Student: The target is large ribosomal subunit protein uL23: MEARDILRKPIVTEKTMALLEDNKYSFLVDIKANKSEIKKAVEQIFKVKVEKVNTLIVKGKPKRVRNSVGRTSDVKKAIVKLREGDKIELFEGI

The starting binder is an antibody Fv: VH: QVQLPESGPRLVKPSETLSLTCSVSGESINKPGTIWTWIRQHPGKGLEWIGNIDSSGSTYYSPSLKTRLTISIDTSKNQFYLRLNSATAADTAVYYCARESLEIDEDLGAFDIDSVWGQGTTVTVSS VL: DIVMTQSPLSLPVTPGEPASISCRSSQSRLDSNRTYRLDWYLQKPGQSPQLLIYLIIFRSSGVPDRFSGSGSGTYFTLKISRVEAEDVGVYYCMQIFNNIWTFGQGTKVEIK

The two are predicted to dock like this:
């Protein structure tokens, strides 16, 4: 799996904005990606060193379609801690 | 749907001020996480950034144009403006206004950058 | 202050074949431990520019999977895995540094 296919979107919430102070960056990632693949992807793409990766699965939500109940897809979030001094400029220019 | 028509005089005489208006429809110009931008494109050439303004009135200008350039915003009219003093033939270009907005999914917090450009207006600086 | 240099400036392609465009930043102070915003735009014939890729790799909404970005430091690449006729136009990289936007000179992609 190529590095560019692993990272899907950056994640910005009140919680993840607080994590930026601790040099932690949050991403939506491919659900099949493991921590080692995520670490390599972030390091290769952003030219930073990753100290730690935490992942979690967010279960899909119930979705009502006519007389049945379906679910939205499960997604994987990753929290990536960078080596001190390394940064990714997510918001410059906005 | 956001639209950004540019308007203003299409012919400007040398030494006069080039003035353009970008009228924003489909959203408030005060939308947080949004930057309002002017870009131009000289005949047969690539894109050149002019400058931008946020909803608070903070501006950033291209260093090459800074001494002649004013970008301003009028929230009551939902418009932002370009003024380029002391026009020369080198200012002949297509002028675009553009908007970049940070869009955040409430559920997941996934963000995207949404970019919308006007159709462009040609300004000729000539006697 | 920054110059963004694209290569090639003209790129004739056959539909169905891959295409690759490079972009290099002249900023000598870009640290190896920091990534700066790098975006890609497409201007199709007769149209306004549209955002394709932001922050090196992320596709803007509605951009097909055949477009991908990569790179780091001062060297970046946009790839189209299989060019379609609708992909013709001029591609620009753009870097933001200290809130100053700098576009590359453009790469014209056209069907040969």
């Amino acid at each position: 799996m190529e590095a560019r296919d692993i990272l899907r979107k950056p994640i910005v919430t009140e919680k993840t904005m607080a994590l930026l102070e601790d040099n932690k960056y949050s991403f939506l990632v491919d659900i099949k990606a493991n921590k080692s693949e995520i670490k390599k992807a972030v390091e290769q793409i952003f030219k930073v060193k990753v100290e730690k990766v935490n992942t979690l699965i967010v279960k899909g939500k119930p979705k009502r379609v006519r007389n049945s109940v379906g679910r939205t897809s499960d997604v994987k979030k990753a929290i990536v801690k960078l080596r001190e001094g390394d940064k990714i400029e997510l918001f410059e220019g906005i | 749907q956001v639209q950004l028509p540019e308007s203003g005089p299409r012919l400007v005489k040398p030494s006069e001020t080039l003035s353009l208006t970008c009228s924003v429809s489909g959203e408030s110009i005060n939308k947080p996480g949004t930057i309002w931008t002017w870009i131009r494109q000289h005949p047969g050439k690539g894109l050149e950034w002019i400058g931008n303004i946020d909803s608070s009135g903070s501006t950033y200008y291209s260093p090459s144009l800074k001494t002649r350039l004013t970008i301003s915003i009028d929230t009551s009219k939902n418009q932002f403006y370009l003024r380029l003093n002391s026009a020369t033939a080198a200012d002949t270009a297509v002028y675009y206004c553009a908007r970049e907005s940070l869009e955040i999914d409430e559920d997941l917090g996934a963000f995207d950058i949404d970019s919308v450009w006007g159709q462009g207006t040609t300004v000729t600086v000539s006697s | 202050d920054i110059v963004m240099t694209q290569s090639p400036l003209s790129l004739p392609v056959t539909p169905g074949e891959p295409a690759s465009i490079s972009c290099r930043s002249s900023q000598s102070r870009l640290d190896s431990n920091r990534t700066y915003r790098l975006d890609w735009y497409l201007q199709k014939p007769g149209q306004s520019p549209q955002l394709l890729i932001y922050l090196i790799i992320f596709r803007s909404s509605g951009v097909p999977d055949r477009f991908s970005g990569s790179g780091s430091g001062t060297y970046f690449t946009l790839k189209i895995s299989r060019v379609e006729a609708e992909d013709v136009g001029v591609y620009y990289c753009m870097q933001i540094f200290n809130n100053i936007w700098t576009f590359g000179q453009g790469t014209k992609v056209e069907i040969k």

Where do they meet?

Tutor: H: and L: mark heavy and light chain residues, numbered sequentially along each chain; unprefixed residues are the target's. CDR-H3 lies along K9, P10 and V12, CDR-L1 pairs backbones with K87 and E89, CDR-L2 covers L7, F27, I45 and F46, and CDR-L3 reaches E92. All structures and effects here come from comparing computer predictions, not from measurement. Each step is judged against the incumbent, the best design so far.

Student: What does L:T35→M + L:I96→V do?

Tutor: Computed binding goes up, and both replacements stay. In CDR-L1, methionine gives up threonine's hydrogen bond to the F46 backbone but keeps the backbone pairing and packs against I88 as well as F46. Valine in CDR-L3 retains E92 and loses G93. The longer nonpolar reach may help, though neither change is isolated.

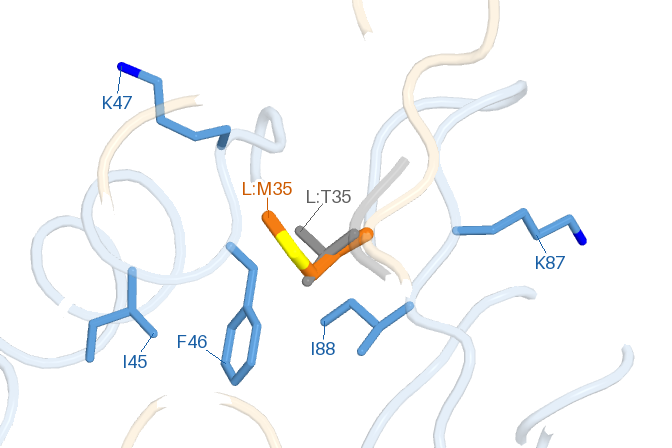
L:T35→M near F46, K87 and I88, with the old side chain gray, the new one orange and target residues blue. Only one of the repeated predictions is pictured each time, with dashes for its possible hydrogen bonds; the text counts only contacts that most of the models share.

Student: And L:N33→Y + L:F58→Y?

Tutor: This is a far poorer predicted binder, with no reliable placement on the target, so its contacts are unknown. In the incumbent, L:N33 pairs backbones with K87, and L:F58 in CDR-L2 rests against L7 through P10 and F27. Either tyrosine might crowd its site.

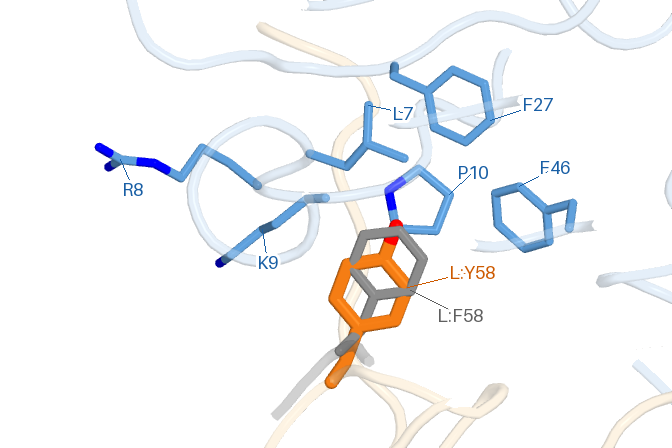
L:F58→Y with L7, R8, K9, P10 and F27.

Student: What about H:G33→R, in CDR-H1?

Tutor: Predicted affinity rises, and arginine joins the incumbent. Like glycine, it only grazes I94. Elsewhere L:S68 regains contact with R4 while light-chain packing on P10 and I94 slips, so the contacts offer no clear explanation.

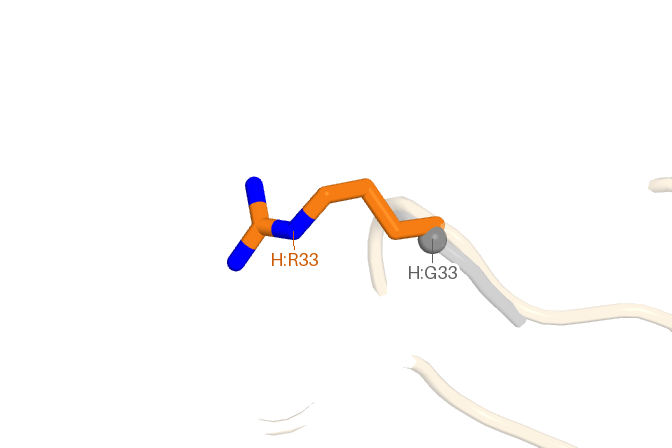
H:G33→R, with no target residue near enough to draw.

Student: Next, H:F111→W + L:F58→I?

Tutor: Computed binding goes down. In CDR-H3, tryptophan shifts the backbone hydrogen bond from P10 to V12 and loses packing on P10 and F91. Isoleucine keeps only K9 and P10, and the H:D107 salt bridge to K61 disappears. Both phenylalanines seem to fit their surfaces better.

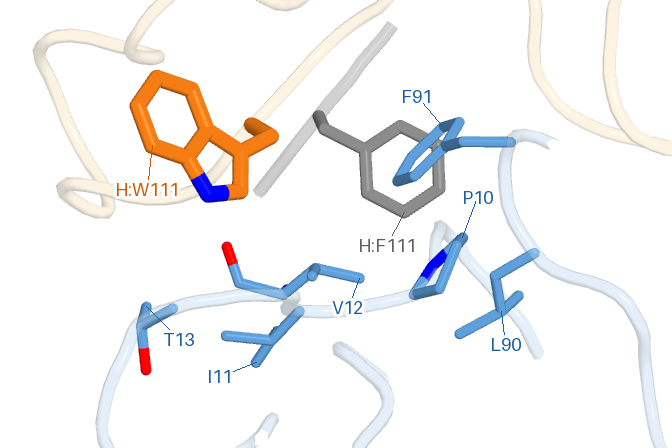
H:F111→W with P10, V12 and F91.

Student: How does L:Y54→E fare?

Tutor: It is predicted to be harmful. This framework tyrosine brushes P10, whereas glutamate makes no lasting contact, and H:L108 leaves V75. The ring may support neighbouring loops in a way a carboxylate cannot.

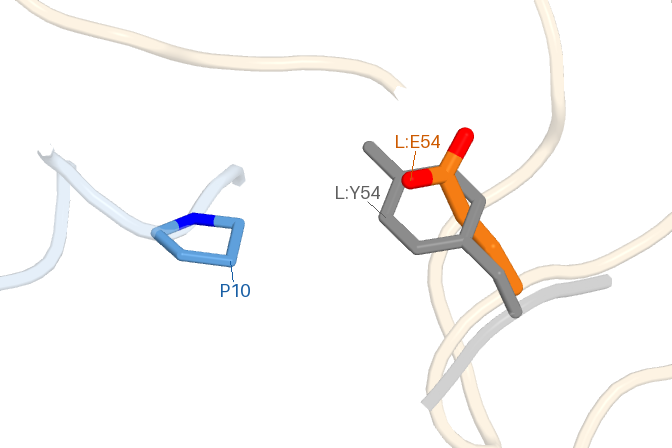
L:Y54→E beside P10.

Student: And L:I57→V + L:F58→Y, both in CDR-L2?

Tutor: Predicted affinity falls. Valine keeps R4 and I45 but misses L7, while tyrosine holds R8 through P10 but loses L7 and F27. A shorter side chain and an added hydroxyl apparently cover this hydrophobic patch less well.

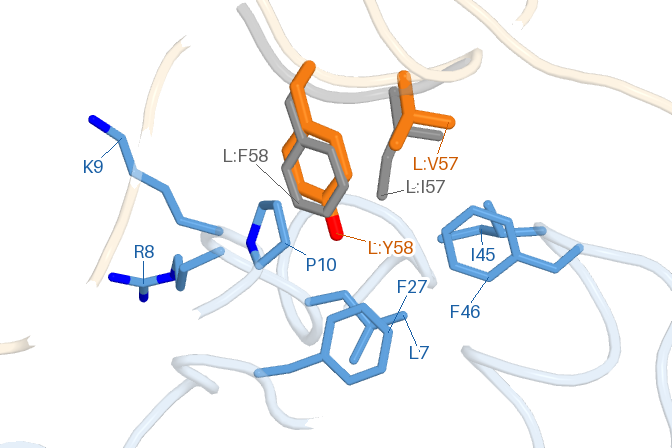
L:I57→V + L:F58→Y with L7, P10, F27 and I45.

Student: What happens with H:I113→V + L:F58→L?

Tutor: Computed binding goes down sharply. Valine in CDR-H3 still meets I94, but leucine retains only R8 and K9, abandoning L7, P10 and F27. That suggests the flat ring matters beyond being hydrophobic, although valine may share the blame.

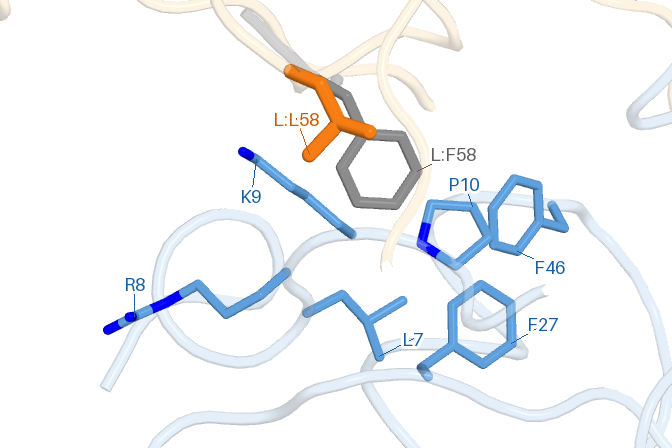
L:F58→L with L7, R8, K9, P10 and F27.

Student: Then H:N52→Y + L:N99→K?

Tutor: The pair is predicted to be harmless but no better, so the incumbent stands. Tyrosine in CDR-H2 turns a glancing contact with G93 into packing, while L:Y36 loses E92. In CDR-L3, lysine bonds to E92 through its backbone just as asparagine does, without forming a salt bridge.

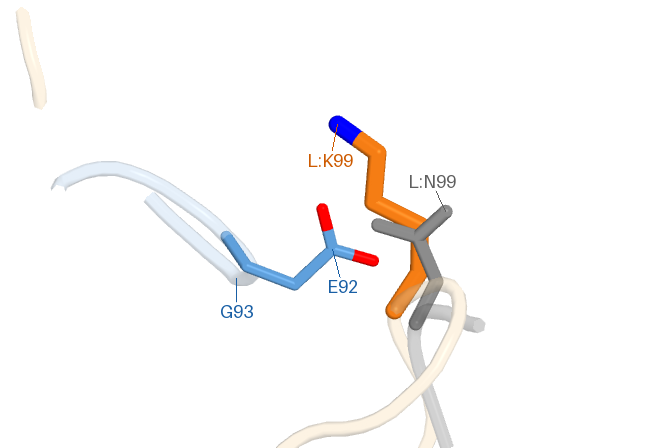
L:N99→K near E92 and G93.

Student: What of L:L55→R + L:V96→K?

Tutor: Predicted affinity falls steeply. Arginine in CDR-L2 hydrogen-bonds to the L90 and G93 backbones but loses leucine's packing on F46. Lysine moves from E92 to I94, and the L:N33 bond to K87 goes. The new polar contacts probably cannot repay placing charges against a largely nonpolar surface.

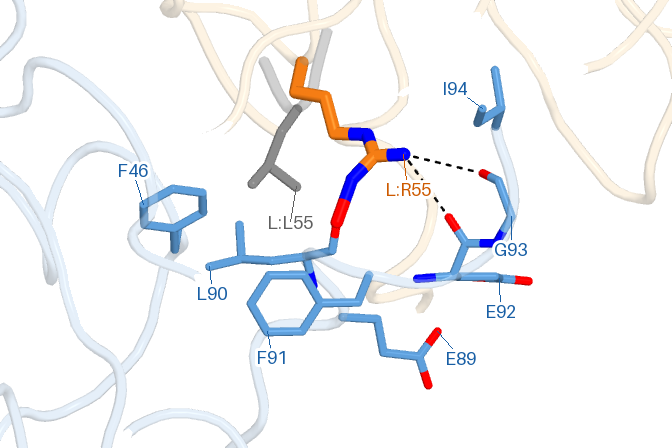
L:L55→R with F46, L90 and G93.

Student: And L:R34→N + L:R37→K, in CDR-L1?

Tutor: That makes a much poorer predicted binder. Asparagine forfeits the E89 salt bridge and the packing on K87, whereas lysine preserves the bond to the E92 backbone. L:N33 and L:M35 also lose their backbone bonds to K87, so L:R34 may help anchor the loop.

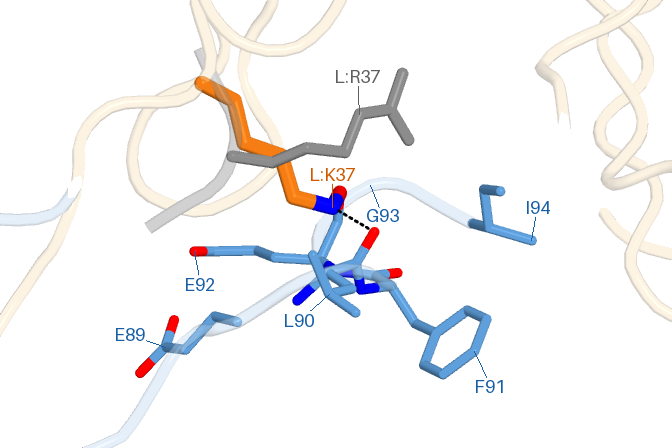
L:R37→K with E89, F91 and E92.

Student: What does L:N99→Q do alone?

Tutor: Computed binding is essentially unchanged, and it is not kept. Glutamine retains the backbone bond to E92 and adds a hydrogen bond to the G93 backbone. With lysine also tolerated, the main chain seems to be what counts here.

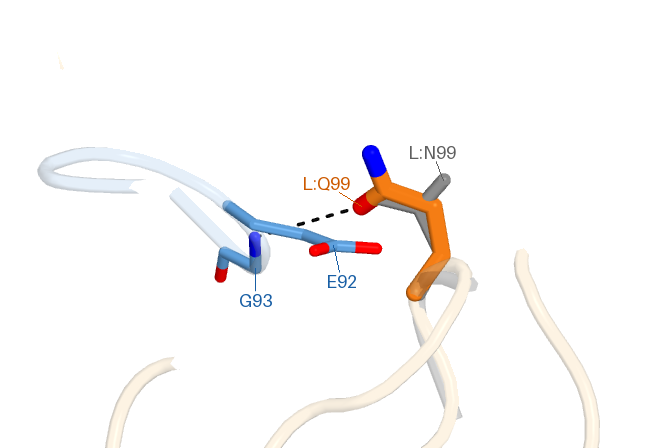
L:N99→Q beside E92 and G93.

Student: How about H:R33→N + H:T34→I?

Tutor: The pair is predicted to be very harmful. Both CDR-H1 residues merely skim I94 beforehand; asparagine still does, and isoleucine has no consistent contact. Such small differences do not explain so large a drop.

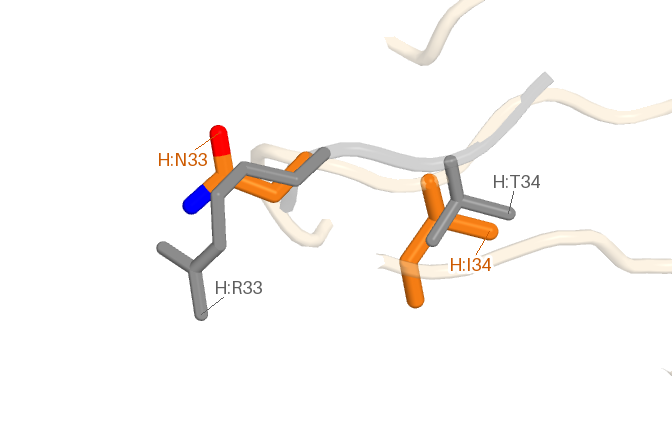
H:R33→N + H:T34→I, with no target residue within drawing range.

Student: Next, L:Y36→T + L:I57→V?

Tutor: Predicted affinity falls. In CDR-L1, threonine hardly reaches E89 and E92, which tyrosine lies against, and valine keeps only I45, losing R4 and L7. L:R34 gains a salt bridge to E92, but the shorter side chains seem to sacrifice too much surface.

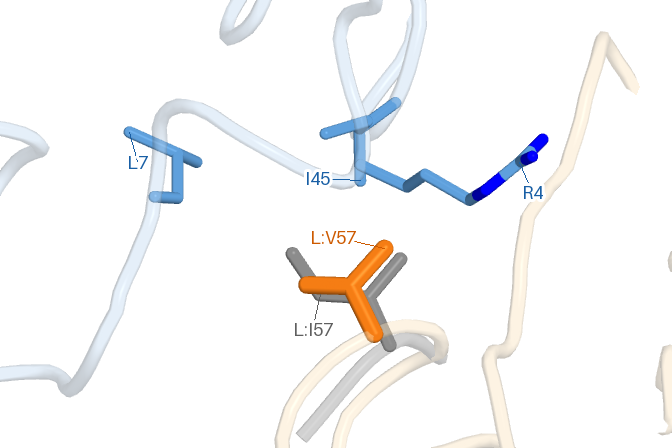
L:I57→V with R4, L7 and I45.

Student: And H:L108→I, in CDR-H3?

Tutor: Computed binding stays about level, leaving the incumbent in place. Leucine packs against V75, while isoleucine only brushes it and neighbours such as L28 and K77. Close packing on V75 appears dispensable.

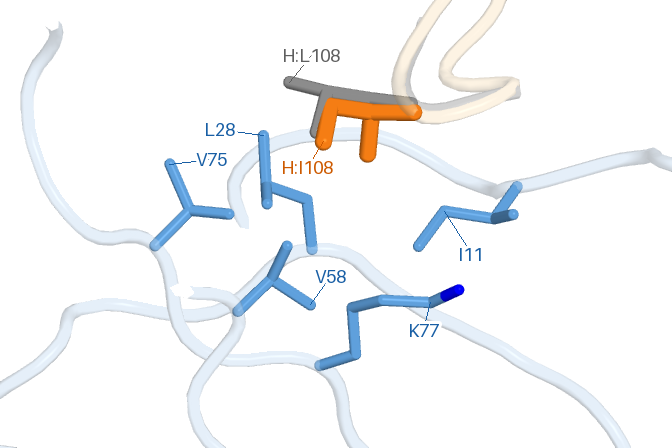
H:L108→I among L28, V58, V75 and K77.

Student: What about H:I35→Y + H:L108→N?

Tutor: Computed binding goes down a long way. Tyrosine in CDR-H1 adds G93 to isoleucine's contact with I94, and L:R37 switches its hydrogen bond from E92 to G93. Asparagine trades V75 packing for a backbone bond to K77. The ring may displace the target's tail, or asparagine may be too polar.

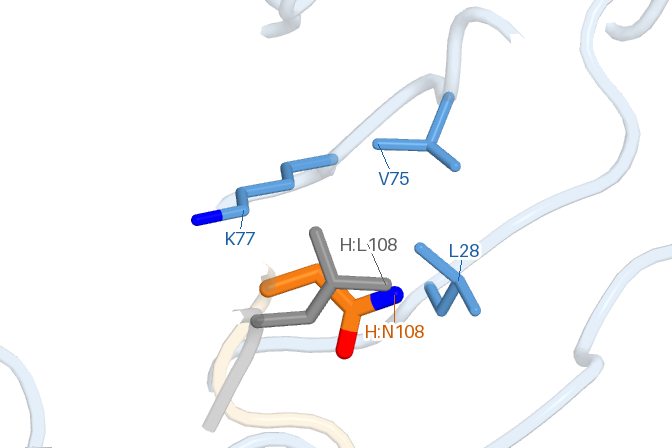
H:L108→N with L28, V75 and K77.

Student: Then L:N33→G + L:F97→V?

Tutor: This is a better predicted binder and becomes the incumbent. Glycine keeps the backbone bond to K87, valine in CDR-L3 grazes E92 as phenylalanine does, and H:D107 gains packing on K61. Glycine might ease the loop's turn, but the contacts leave the cause open.

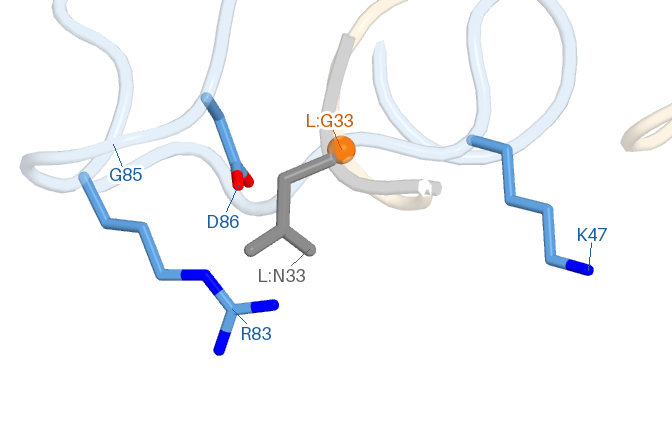
L:N33→G near K47, G85 and D86.

Student: What does L:I56→D + L:V97→G do?

Tutor: Predicted affinity falls heavily. In CDR-L2, isoleucine packs against I45 and F46; aspartate scarcely reaches I45, and L:L55 loses F46 too. Glycine remains marginal to E92. A charge on this hydrophobic patch is the likelier culprit, though glycine could loosen CDR-L3.

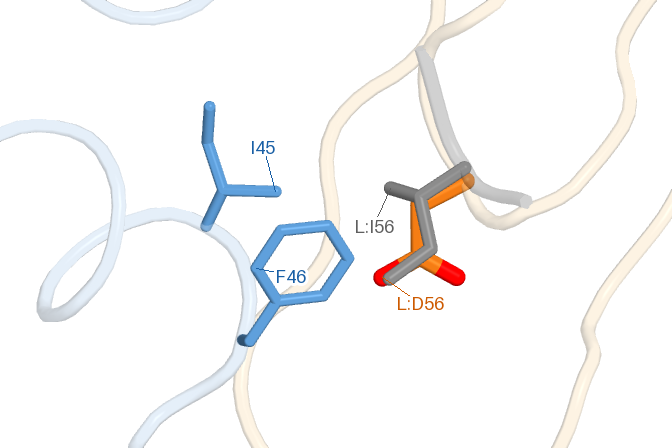
L:I56→D beside I45 and F46.

Student: And H:D54→Y + H:L108→T?

Tutor: The pair is predicted to be helpful, and both are kept. In CDR-H2, aspartate has no stable contact, while tyrosine packs against E92. Threonine swaps V75 for L28 and retains the backbone bond to K77 that leucine has by now. H:I35 and H:I113 gain F91. Removing an acid near E92 plausibly helps, but the credit cannot be divided.

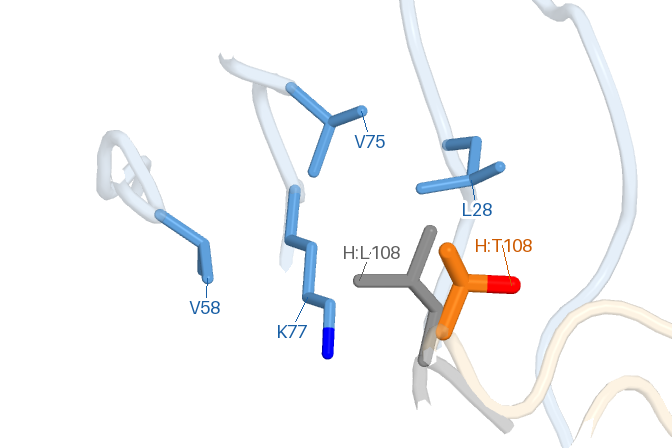
H:L108→T with L28, V58, V75 and K77.

Student: Which design is best overall?

Tutor: This last incumbent, a far better predicted binder than the start, with a confidently modelled interface. It carries H:G33→R + H:D54→Y + H:L108→T + L:N33→G + L:T35→M + L:I96→V + L:F97→V.

Its sequence is: VH: QVQLPESGPRLVKPSETLSLTCSVSGESINKPRTIWTWIRQHPGKGLEWIGNIYSSGSTYYSPSLKTRLTISIDTSKNQFYLRLNSATAADTAVYYCARESLEIDEDTGAFDIDSVWGQGTTVTVSS VL: DIVMTQSPLSLPVTPGEPASISCRSSQSRLDSGRMYRLDWYLQKPGQSPQLLIYLIIFRSSGVPDRFSGSGSGTYFTLKISRVEAEDVGVYYCMQVVNNIWTFGQGTKVEIK

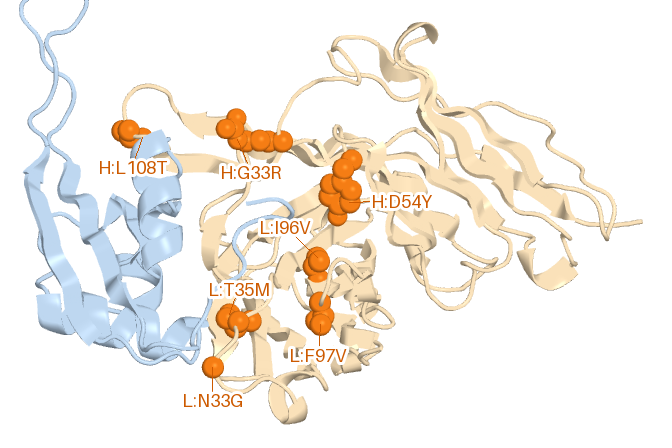
The final complex, with the target pale blue, the binder pale orange and side chains differing from the start as orange spheres.

Student: So what does this target want from a binder?

Tutor: The predictions favor nonpolar coverage framed by backbone pairing and salt bridges. They keep phenylalanine at L:58 for L7, P10 and F27, and at H:111 for P10 and V12. Aliphatic side chains at L:35 and L:55 through L:57 suit the surface formed by I45, F46, I88 and L90, and tyrosines suit L:36, L:54 and H:54.

CDR-H3 pairs backbones with P10 and V12, and CDR-L1 with K87 and E89. Around them, the favored design places L:R34 and L:R37 against E89 and E92, and H:D112 and H:D107 against K9 and K61. It also prefers arginine to glycine at H:33, for unclear reasons, while L:99 and H:108 allow some variety.

The predictions argue against charges at L:55 or L:56, glutamate at L:54, shortening L:I57, and replacing L:F58 or L:R34. Apart from L:54, those warnings rest on paired replacements, so the blame for each is inferred.